Engineer: The target is a DUF2958 domain-containing protein from Nitrososphaerota: MENIPKLYETEQTKAQDKIIYQKYEISAIGFYWLIAELDRKTNTAFGYANLHDDFNAEWGYISIEELLDNGAQLVQDWKPCKFNEAMNMIKENKA

The starting antibody Fv, numbered sequentially along each chain, is: VH: QVQLVESGPALVKPTQTLTLTCSFSGFSLSTSGMFVSWIRQPPGKALEWLALISSGDRKNYSSSLKTRLTISKDTSKSQVVLTMTNMDPVDTATYYCARWDPYTLRLGLAFGLWGRGTLVTVSS VL: QPVLTQPPSASGTPGQRVTISCSGSSSNKVLKAVSWYQQVPGTAPKLLIYGKNTRPSGVPDRFSGSKSATSASLAISGLQSEDEADYYCAALEVSDNLDIVFGGGTKLTVL

Here is the predicted structure of the unmutated complex.
């Protein structure tokens, strides 16, 4: 089980340097969520949501239950990395 | 204030191409995660989804009809256009445009805003 | 096109609770992004329920939804004559493509 920071534990870390521990996606429509913090009791995360629109992508609080109910899937082979590194990988994988 | 209005021909002959326009006001298709979609309903029958297009120009088509459908947008005119080829009498239906938006921080994918629909009759 | 299965009709008397089911066809596919719509004949559909059990503004709290892995249900408590309408569920079918599928619809009669 990942040792993911609890909510607010990375507040002092710049967004570009936050570690992304999980990625969820609905790949067919280009939606993805990058998870930096997780409260396991409430299943509430803090992360970056991109709903197929880079200009309007934003950081915020995310319900994991709502992601799963709407068809998002946890990426199985995700390796934790900095947000900037995750974004570079996502840009390079776009066809 | 916020609305969608469908327009297009009321009558189309078999084999002709149908072009429908969805004109919208009170919102912009530049908003994150927003989609405009076309749905049809033959008289007395169920709703059938046709296509959707996102603010980022991502397009998805019904798997059963995708060879006949083309969806596009004209952001400057606040319009989305659907083209459907090789029309047949079974395509007679009310055609709706609707907005499909995920709520950014609370994911809820649904058609929250519908046009009034436009009846298209396919008959010789 | 694949449709979600709904009973073709349902009925109840004023004040009763009525439920309308929605399930995937013969597959074991999990329903995703379930939403419910009311359509009064001659009008456009209106969203009733999304996100499992969320009502948009203006929808009375006597409408509620529930969902299991492969099925969903719309419940109407305190049934009223104005509830007489057609009801549709919708869900995502995600594979290489995205399809949005509707149920066949349920005609609700208030007796």
């Amino acid at each position: 089980m990942e040792n993911i920071p609890k909510l607010y534990e990375t507040e002092q870390t710049k967004a570009q340097d936050k570690i992304i521990y999980q990625k969820y996606e609905i790949s067919a429509i280009g939606f993805y969520w990058l998870i930096a913090e997780l409260d396991r009791k409430t299943n509430t995360a803090f992360g970056y949501a991109n709903l197929h629109d880079d200009f309007n992508a934003e950081w915020g609080y995310i319900s994991i239950e709502e992601l799963l109910d709407n068809g998002a899937q946890l990426v199985q082979d995700w390796k934790p990395c900095k947000f900037n590194e995750a974004m570079n990988m996502i840009k390079e994988n776009k066809a | 204030q916020v609305q969608l209005v469908e327009s297009g021909p009321a009558l189309v002959k078999p084999t002709q191409t149908l072009t429908l326009t969805c004109s919208f006001s009170g919102f912009s298709l530049s908003t994150s995660g927003m989609f405009v979609s076309w749905i049809r309903q033959p008289p007395g029958k169920a709703l059938e989804w046709l296509a959707l297009i996102s603010s980022g120009d991502r397009k998805n088509y019904s798997s059963s009809l995708k060879t006949r459908l083309t969806i596009s947008k004209d952001t400057s005119k606040s319009q989305v256009v659907l083209t459907m080829t090789n029309m047949d009498p079974v395509d007679t239906a009310t055609y709706y445009c609707a907005r499909w938006d995920p709520y950014t921080l609370r994911l809820g994918l649904a058609f929250g805003l519908w046009g009034r629909g436009t009846l298209v009759t396919v008959s010789s | 096109q694949p449709v979600l299965t709904q009973p073709p009709s349902a009925s109840g008397t004023p004040g009763q609770r009525v439920t309308i089911s929605c399930s995937g066809s013969s597959s074991n596919k999990v329903l995703k992004a379930v939403s419910w719509y009311q359509q009064v004949p001659g009008t456009a559909p209106k969203l009733l329920i999304y996100g499992k059990n969320t009502r948009p503004s203006g929808v009375p709290d006597r409408f509620s939804g529930s969902k299991s892995a492969t099925s969903a249900s719309l419940a109407i408590s305190g049934l009223q004559s104005e509830d007489e309408a057609d009801y549709y569920c919708a869900a995502l079918e995600v594979s290489d493509n995205l399809d949005i599928v509707f149920g066949g619809g349920t005609k609700l009669t208030v007796l």

Analyst: Every structure and binding outcome here is a computer prediction, not a measurement.

Engineer: Round 1 pairs VH L107M in CDR-H3 with VL K32P in CDR-L1. How does it fare?

Analyst: It ranks worse than the start, which remains the working design. Methionine is more flexible than leucine, and proline removes a charge and restricts the backbone, but neither design has a reliable placement on the target, so contacts cannot explain the result.

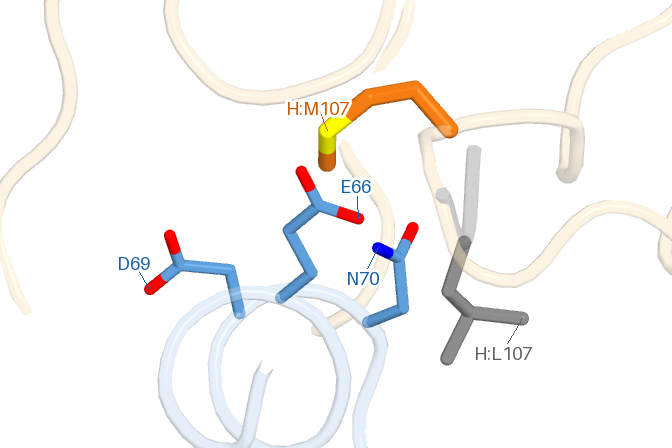
VH L107M near target E66, D69 and N70, with the old binder overlaid on the new pose (old side chain gray, new orange, target residues blue). Only one of the repeated predictions is pictured each time, with dashes for its possible hydrogen bonds; only those that persist from model to model count as bonds in the text.

Engineer: What about VH R58K in CDR-H2 with VL L98K in CDR-L3?

Analyst: That pair comes out behind in the prediction and is dropped. One mutation preserves a positive charge and the other adds one in place of a hydrophobic side chain. Without a dependable pose, the cause stays open.

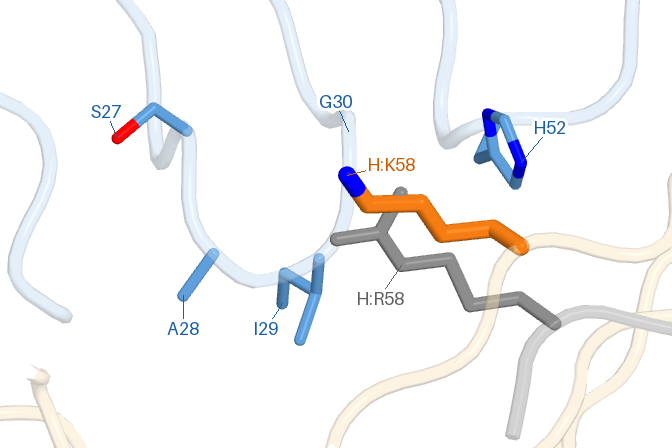
VH R58K beside target S27, A28, I29, G30 and H52.

Engineer: And VH R58G with VH L109S in CDR-H3?

Analyst: It ranks worse, so the start stays. Both mutations remove side-chain bulk, but the binding geometry is too uncertain to say whether any contact is lost.

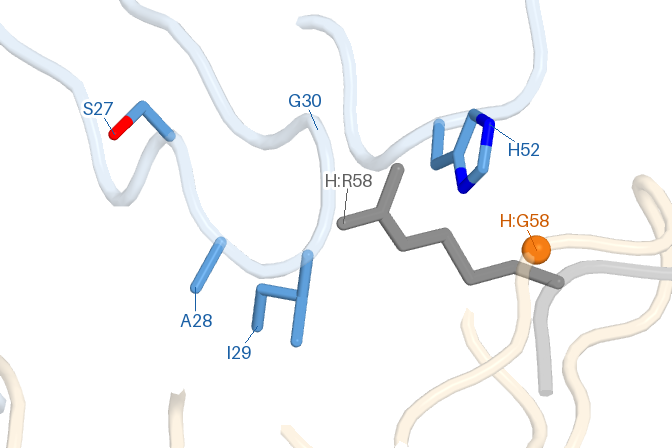
VH R58G with target S27, A28, I29, G30 and H52.

Engineer: Round 4 makes a single mutation in CDR-H2, VH G56N. What happens?

Analyst: It comes out ahead in the prediction and becomes the working design. The complex now has a credible pose, with VH N56 resting against target H52. Asparagine supplies a side chain and limits backbone freedom, and either could help seat the loop.

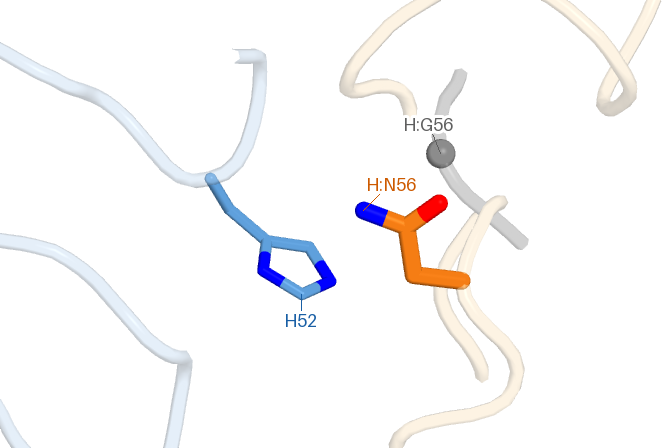
VH G56N next to target H52.

Engineer: On that background, how do VH R58K and VH R106H, in CDR-H3, do?

Analyst: They rank worse and are left out. In the working design, VH R58 hydrogen-bonds to the backbone of target S27 and lies against I29 and H52, while VH R106 forms a salt bridge with target E66. Mostly neutral histidine may weaken that pairing, but the variant cannot be placed reliably, and neither mutation is isolated.

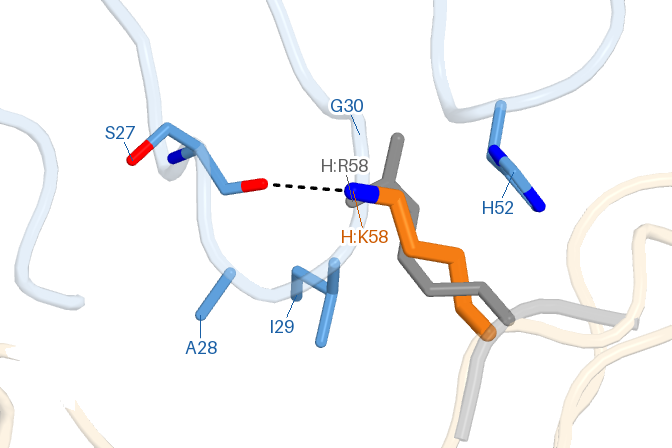
VH R58K among target S27, A28, I29, G30 and H52.

Engineer: Round 6 combines VH F35Q in CDR-H1 with VH Y103F in CDR-H3. Where does it land?

Analyst: Far behind in the prediction, so it is discarded. VH F35 sits against target I29, F31 and H52, and VH Y103 hydrogen-bonds to the target L51 backbone while touching D53 and N56. The variant has no settled pose. Polar glutamine plausibly suits that largely hydrophobic patch poorly, though losing the tyrosine hydroxyl may also matter.

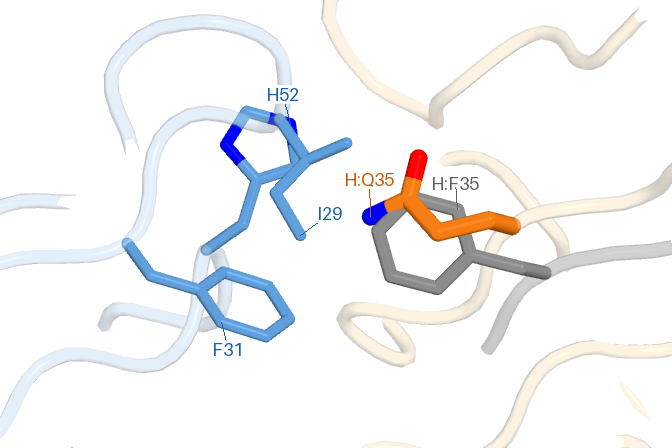
VH F35Q facing target I29, F31 and H52.

Engineer: What comes of VH W100V in CDR-H3 with VL A33T in CDR-L1?

Analyst: It ranks far worse, and neither is kept. VH W100 covers target I29 and F31, while VL A33 touches target N70 and shares a backbone-to-backbone hydrogen bond with D69. The pose becomes uncertain after mutation. Valine may be too short to reach, or branched threonine may crowd the close approach of the backbones.

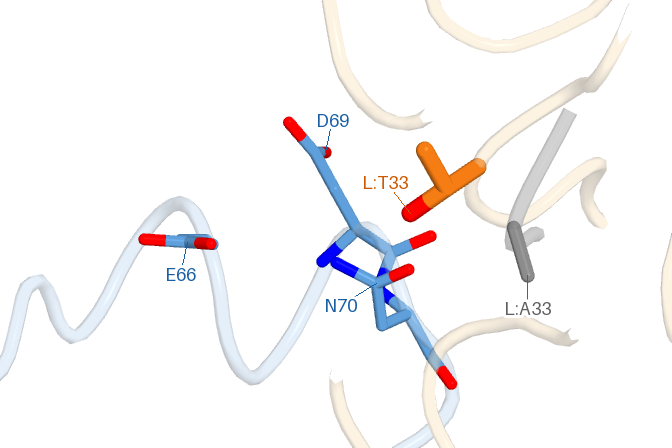
VL A33T, overlaid on the earlier design's pose, with target E66, D69 and N70.

Engineer: How about VH G33Y in CDR-H1 with VL K32R?

Analyst: The pair falls far behind in the prediction and is set aside. The VH G33 backbone hydrogen-bonds to target D53, and VL K32 bonds to the target L68 backbone and touches G71. Larger side chains might not fit these spots, but there is no trustworthy pose to check that against.

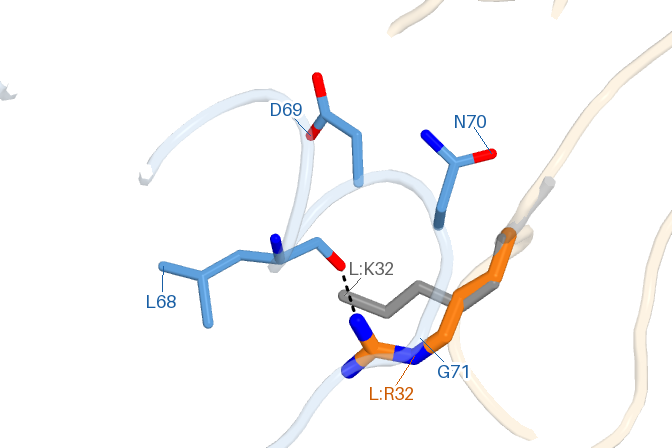
VL K32R alongside target L68, D69, N70 and G71.

Engineer: Round 9 brings VH N60L in CDR-H2 and VH Y103D. What is the result?

Analyst: It ranks about level, so the working design stands. VH N60 only grazes target A28 and I29, whereas leucine settles against I29. Aspartate at VH 103 holds none of tyrosine's contacts steadily, and the VH G33 bond to target D53 disappears. Gains and losses may cancel, or the tyrosine may contribute less than its contacts suggest.

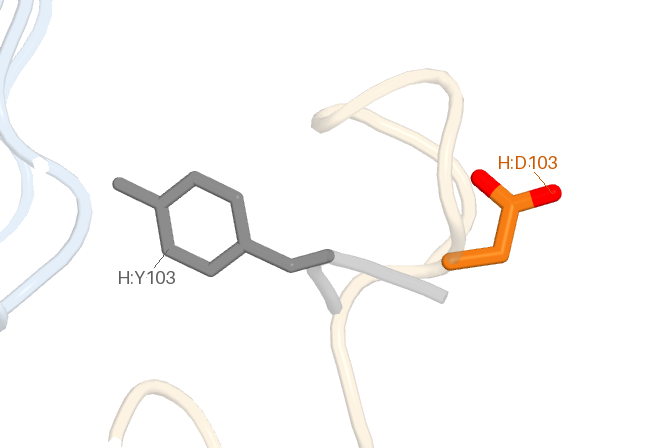
VH Y103D, with the old binder superimposed on the new pose.

Engineer: And VH Y103W together with VH L107M?

Analyst: That ranks worse and goes no further. Before mutation, VH Y103 lies against target L51, D53 and N56, and VH L107 against target F31, W33 and N70. Afterward the placement is unreliable. The replacements stay aromatic and hydrophobic respectively, so shape may be the problem at either site.

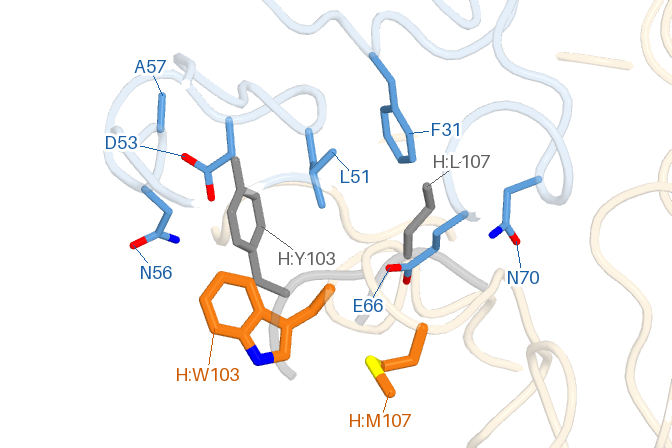
VH Y103W and L107M, overlaid on the earlier design's pose, with target F31, L51, D53, N56, A57, E66 and N70.

Engineer: What does VH R106H do alone?

Analyst: It comes out behind in the prediction, so arginine stays. The variant has no well-defined pose, which suggests that the salt bridge to target E66 helps anchor this version of CDR-H3.

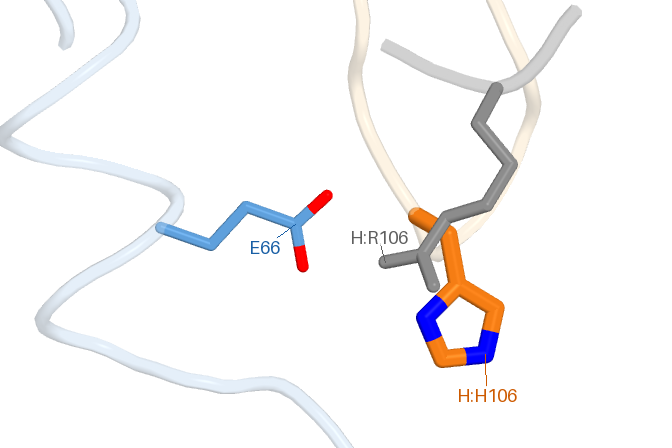
VH R106H, overlaid on the earlier design's pose, near target E66.

Engineer: Round 12 is VH N56Y. How does it compare?

Analyst: It is roughly tied, and asparagine is retained. Tyrosine keeps the contact with target H52 and adds both packing and a hydrogen bond to D53. Those extra contacts bring no clear predicted benefit, and the structure does not show why.

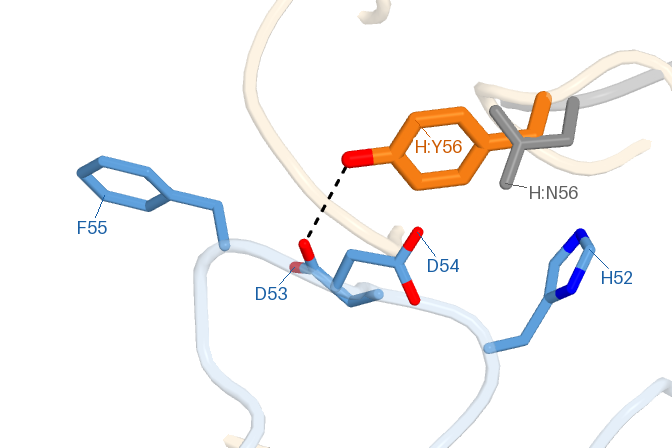
VH N56Y with target H52, D53, D54 and F55.

Engineer: What happens when VH Y103G accompanies VH R106H?

Analyst: The pair ranks better, and both enter the working design. Glycine merely brushes target L51, and histidine replaces the salt bridge to target E66 with a hydrogen bond. VH L105 now lies against target E58 and G60, and the VH L107 backbone bonds to E66. Meanwhile VH F35 loses target I29, and VH W100 and L107 lose target F31.

Since histidine alone ranks worse, glycine seems to make the difference, perhaps by letting CDR-H3 settle differently. A mutation's value can depend on its neighbors.

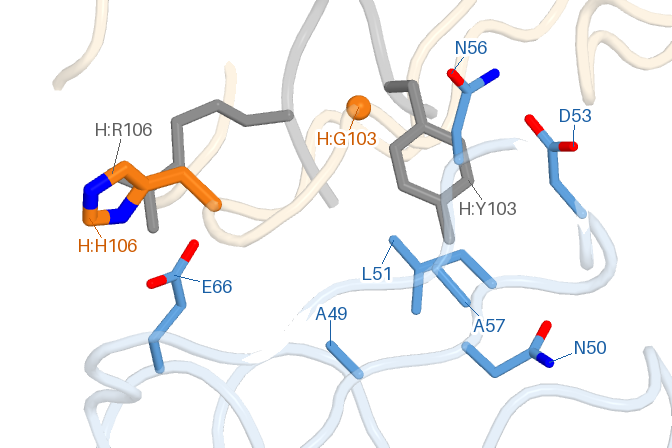
VH Y103G and R106H amid target A49, N50, L51, D53, N56, A57 and E66.

Engineer: Round 14 couples VH R58K with VL A33G. How does that go?

Analyst: It comes out ahead in the prediction, and both are carried forward. Like the arginine it replaces, VH K58 bonds to the target A28 backbone and touches I29 and H52. VL G33 keeps the backbone bond to target D69 but gives up N70, and VH H106 loses its bond to target E66. These contacts do not explain the gain, and neither mutation can take sole credit.

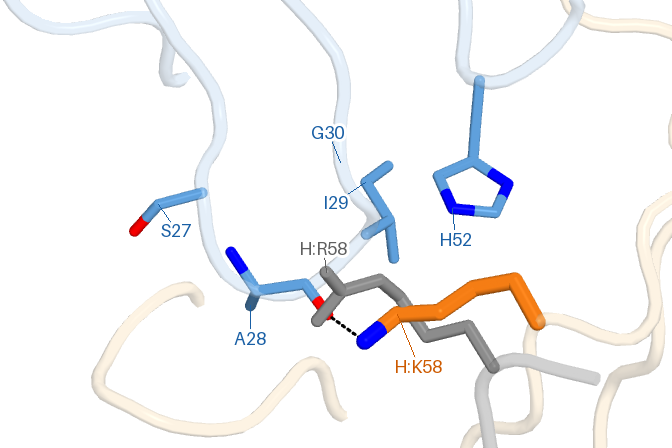
VH R58K near target S27, A28, I29, G30 and H52.

Engineer: What about VH G103N and VH L105V, both in CDR-H3?

Analyst: They rank worse, leaving the working design unchanged. Asparagine only skims target L51, as glycine does, while valine loses leucine's hold on target E58 and G60. VH H106 regains its bond to target E66, but the bonds from VH K58 to target A28 and VH T104 to target E58 vanish. Valine's shorter reach or the loss of glycine's flexibility could be responsible.

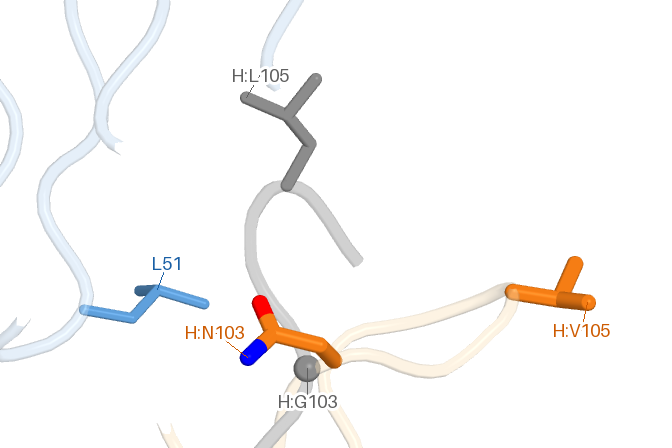
VH G103N and L105V near target L51, with the old binder overlaid on the new pose.

Engineer: And VH S54N in CDR-H2 with VH T104D in CDR-H3?

Analyst: This pair ranks better and joins the working design. Where serine scarcely reaches target H52, VH N54 hydrogen-bonds to its backbone. VH T31 also gains contact with target F55, and VH F35 recovers target I29. However, VH D104 trades a hydrogen bond to target E58 for a negative charge close to that same acid, normally a repulsion. The gains may outweigh it, so aspartate itself need not be helpful.

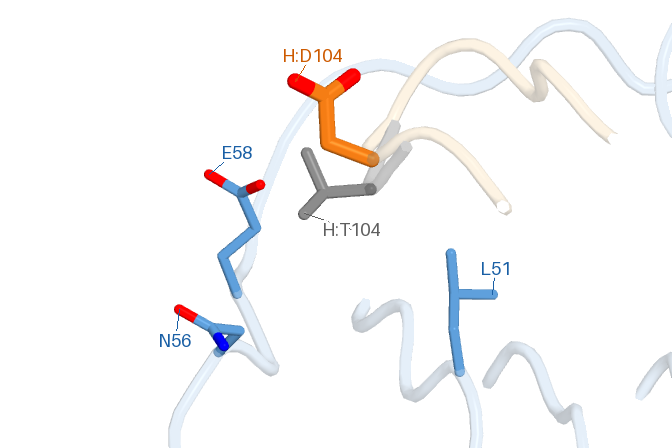
VH T104D beside target L51, N56 and E58.

Engineer: Round 17 is VH L107R. What does it do?

Analyst: It comes out far behind in the prediction, so leucine stays. VH L107 nestles among target W33, L51, E66, L67 and N70, with a backbone bond to E66. Arginine makes only a backbone hydrogen bond with N70. New contacts elsewhere, including a salt bridge from VL K67 to target D69, do not compensate. A long, charged side chain probably fits this largely hydrophobic site poorly, even with an acid nearby.

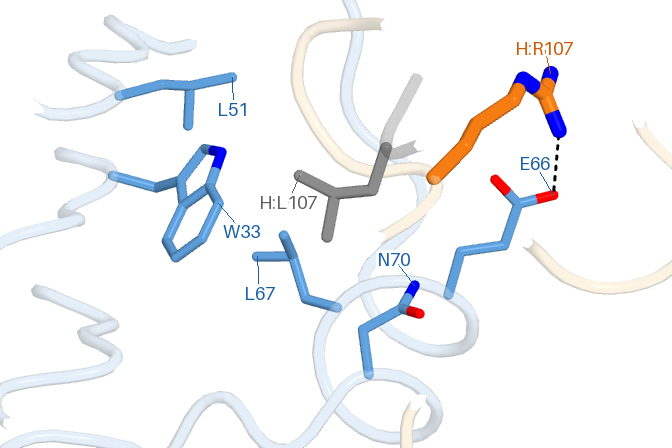
VH L107R with target W33, L51, E66, L67 and N70.

Engineer: Which design is best overall?

Analyst: The round 16 design, which ranks far better than the start and has a confidently predicted interface. It carries VH S54N, G56N, R58K, Y103G, T104D and R106H, plus VL A33G: VH: QVQLVESGPALVKPTQTLTLTCSFSGFSLSTSGMFVSWIRQPPGKALEWLALINSNDKKNYSSSLKTRLTISKDTSKSQVVLTMTNMDPVDTATYYCARWDPGDLHLGLAFGLWGRGTLVTVSS VL: QPVLTQPPSASGTPGQRVTISCSGSSSNKVLKGVSWYQQVPGTAPKLLIYGKNTRPSGVPDRFSGSKSATSASLAISGLQSEDEADYYCAALEVSDNLDIVFGGGTKLTVL

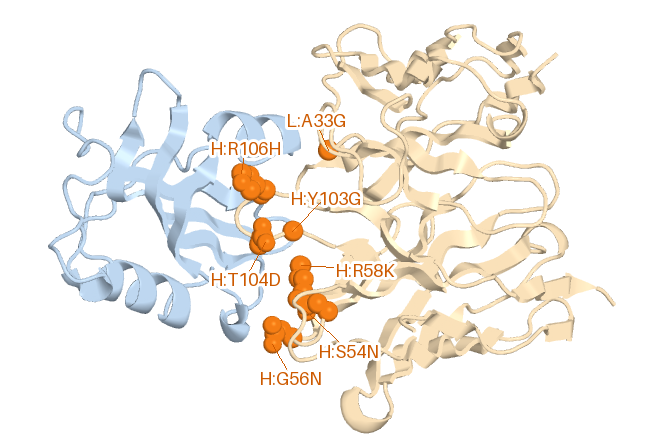
The final complex, with the target pale blue, the binder pale orange and side chains that differ from the start as orange spheres.

Engineer: So what does this target want from a binder?

Analyst: The predictions favor a hydrophobic center. That means leucine at VH 107 against target W33, L51 and L67, leucine at VH 105 against target E58 and G60, and aromatic VH F35 and W100 at the patch formed by target I29 and F31.

Around it, they favor polar groups that reach the target's backbone: VH N54 and N56 to H52, VH K58 and N60 to A28, VL K32 to L68, and the backbone of small VL G33 to D69. Positively charged VL K52 pairs with target E65 and D69, and flexible glycine suits VH 103 alongside VH H106.

The clearest thing to avoid is arginine at VH 107, followed by VH R106H while VH Y103 remains. The predictions also disfavor glutamine at VH 35, valine at VH 100 or 105, and added bulk at VH 33, VL 32 or VL 33, though those warnings rest on paired mutations.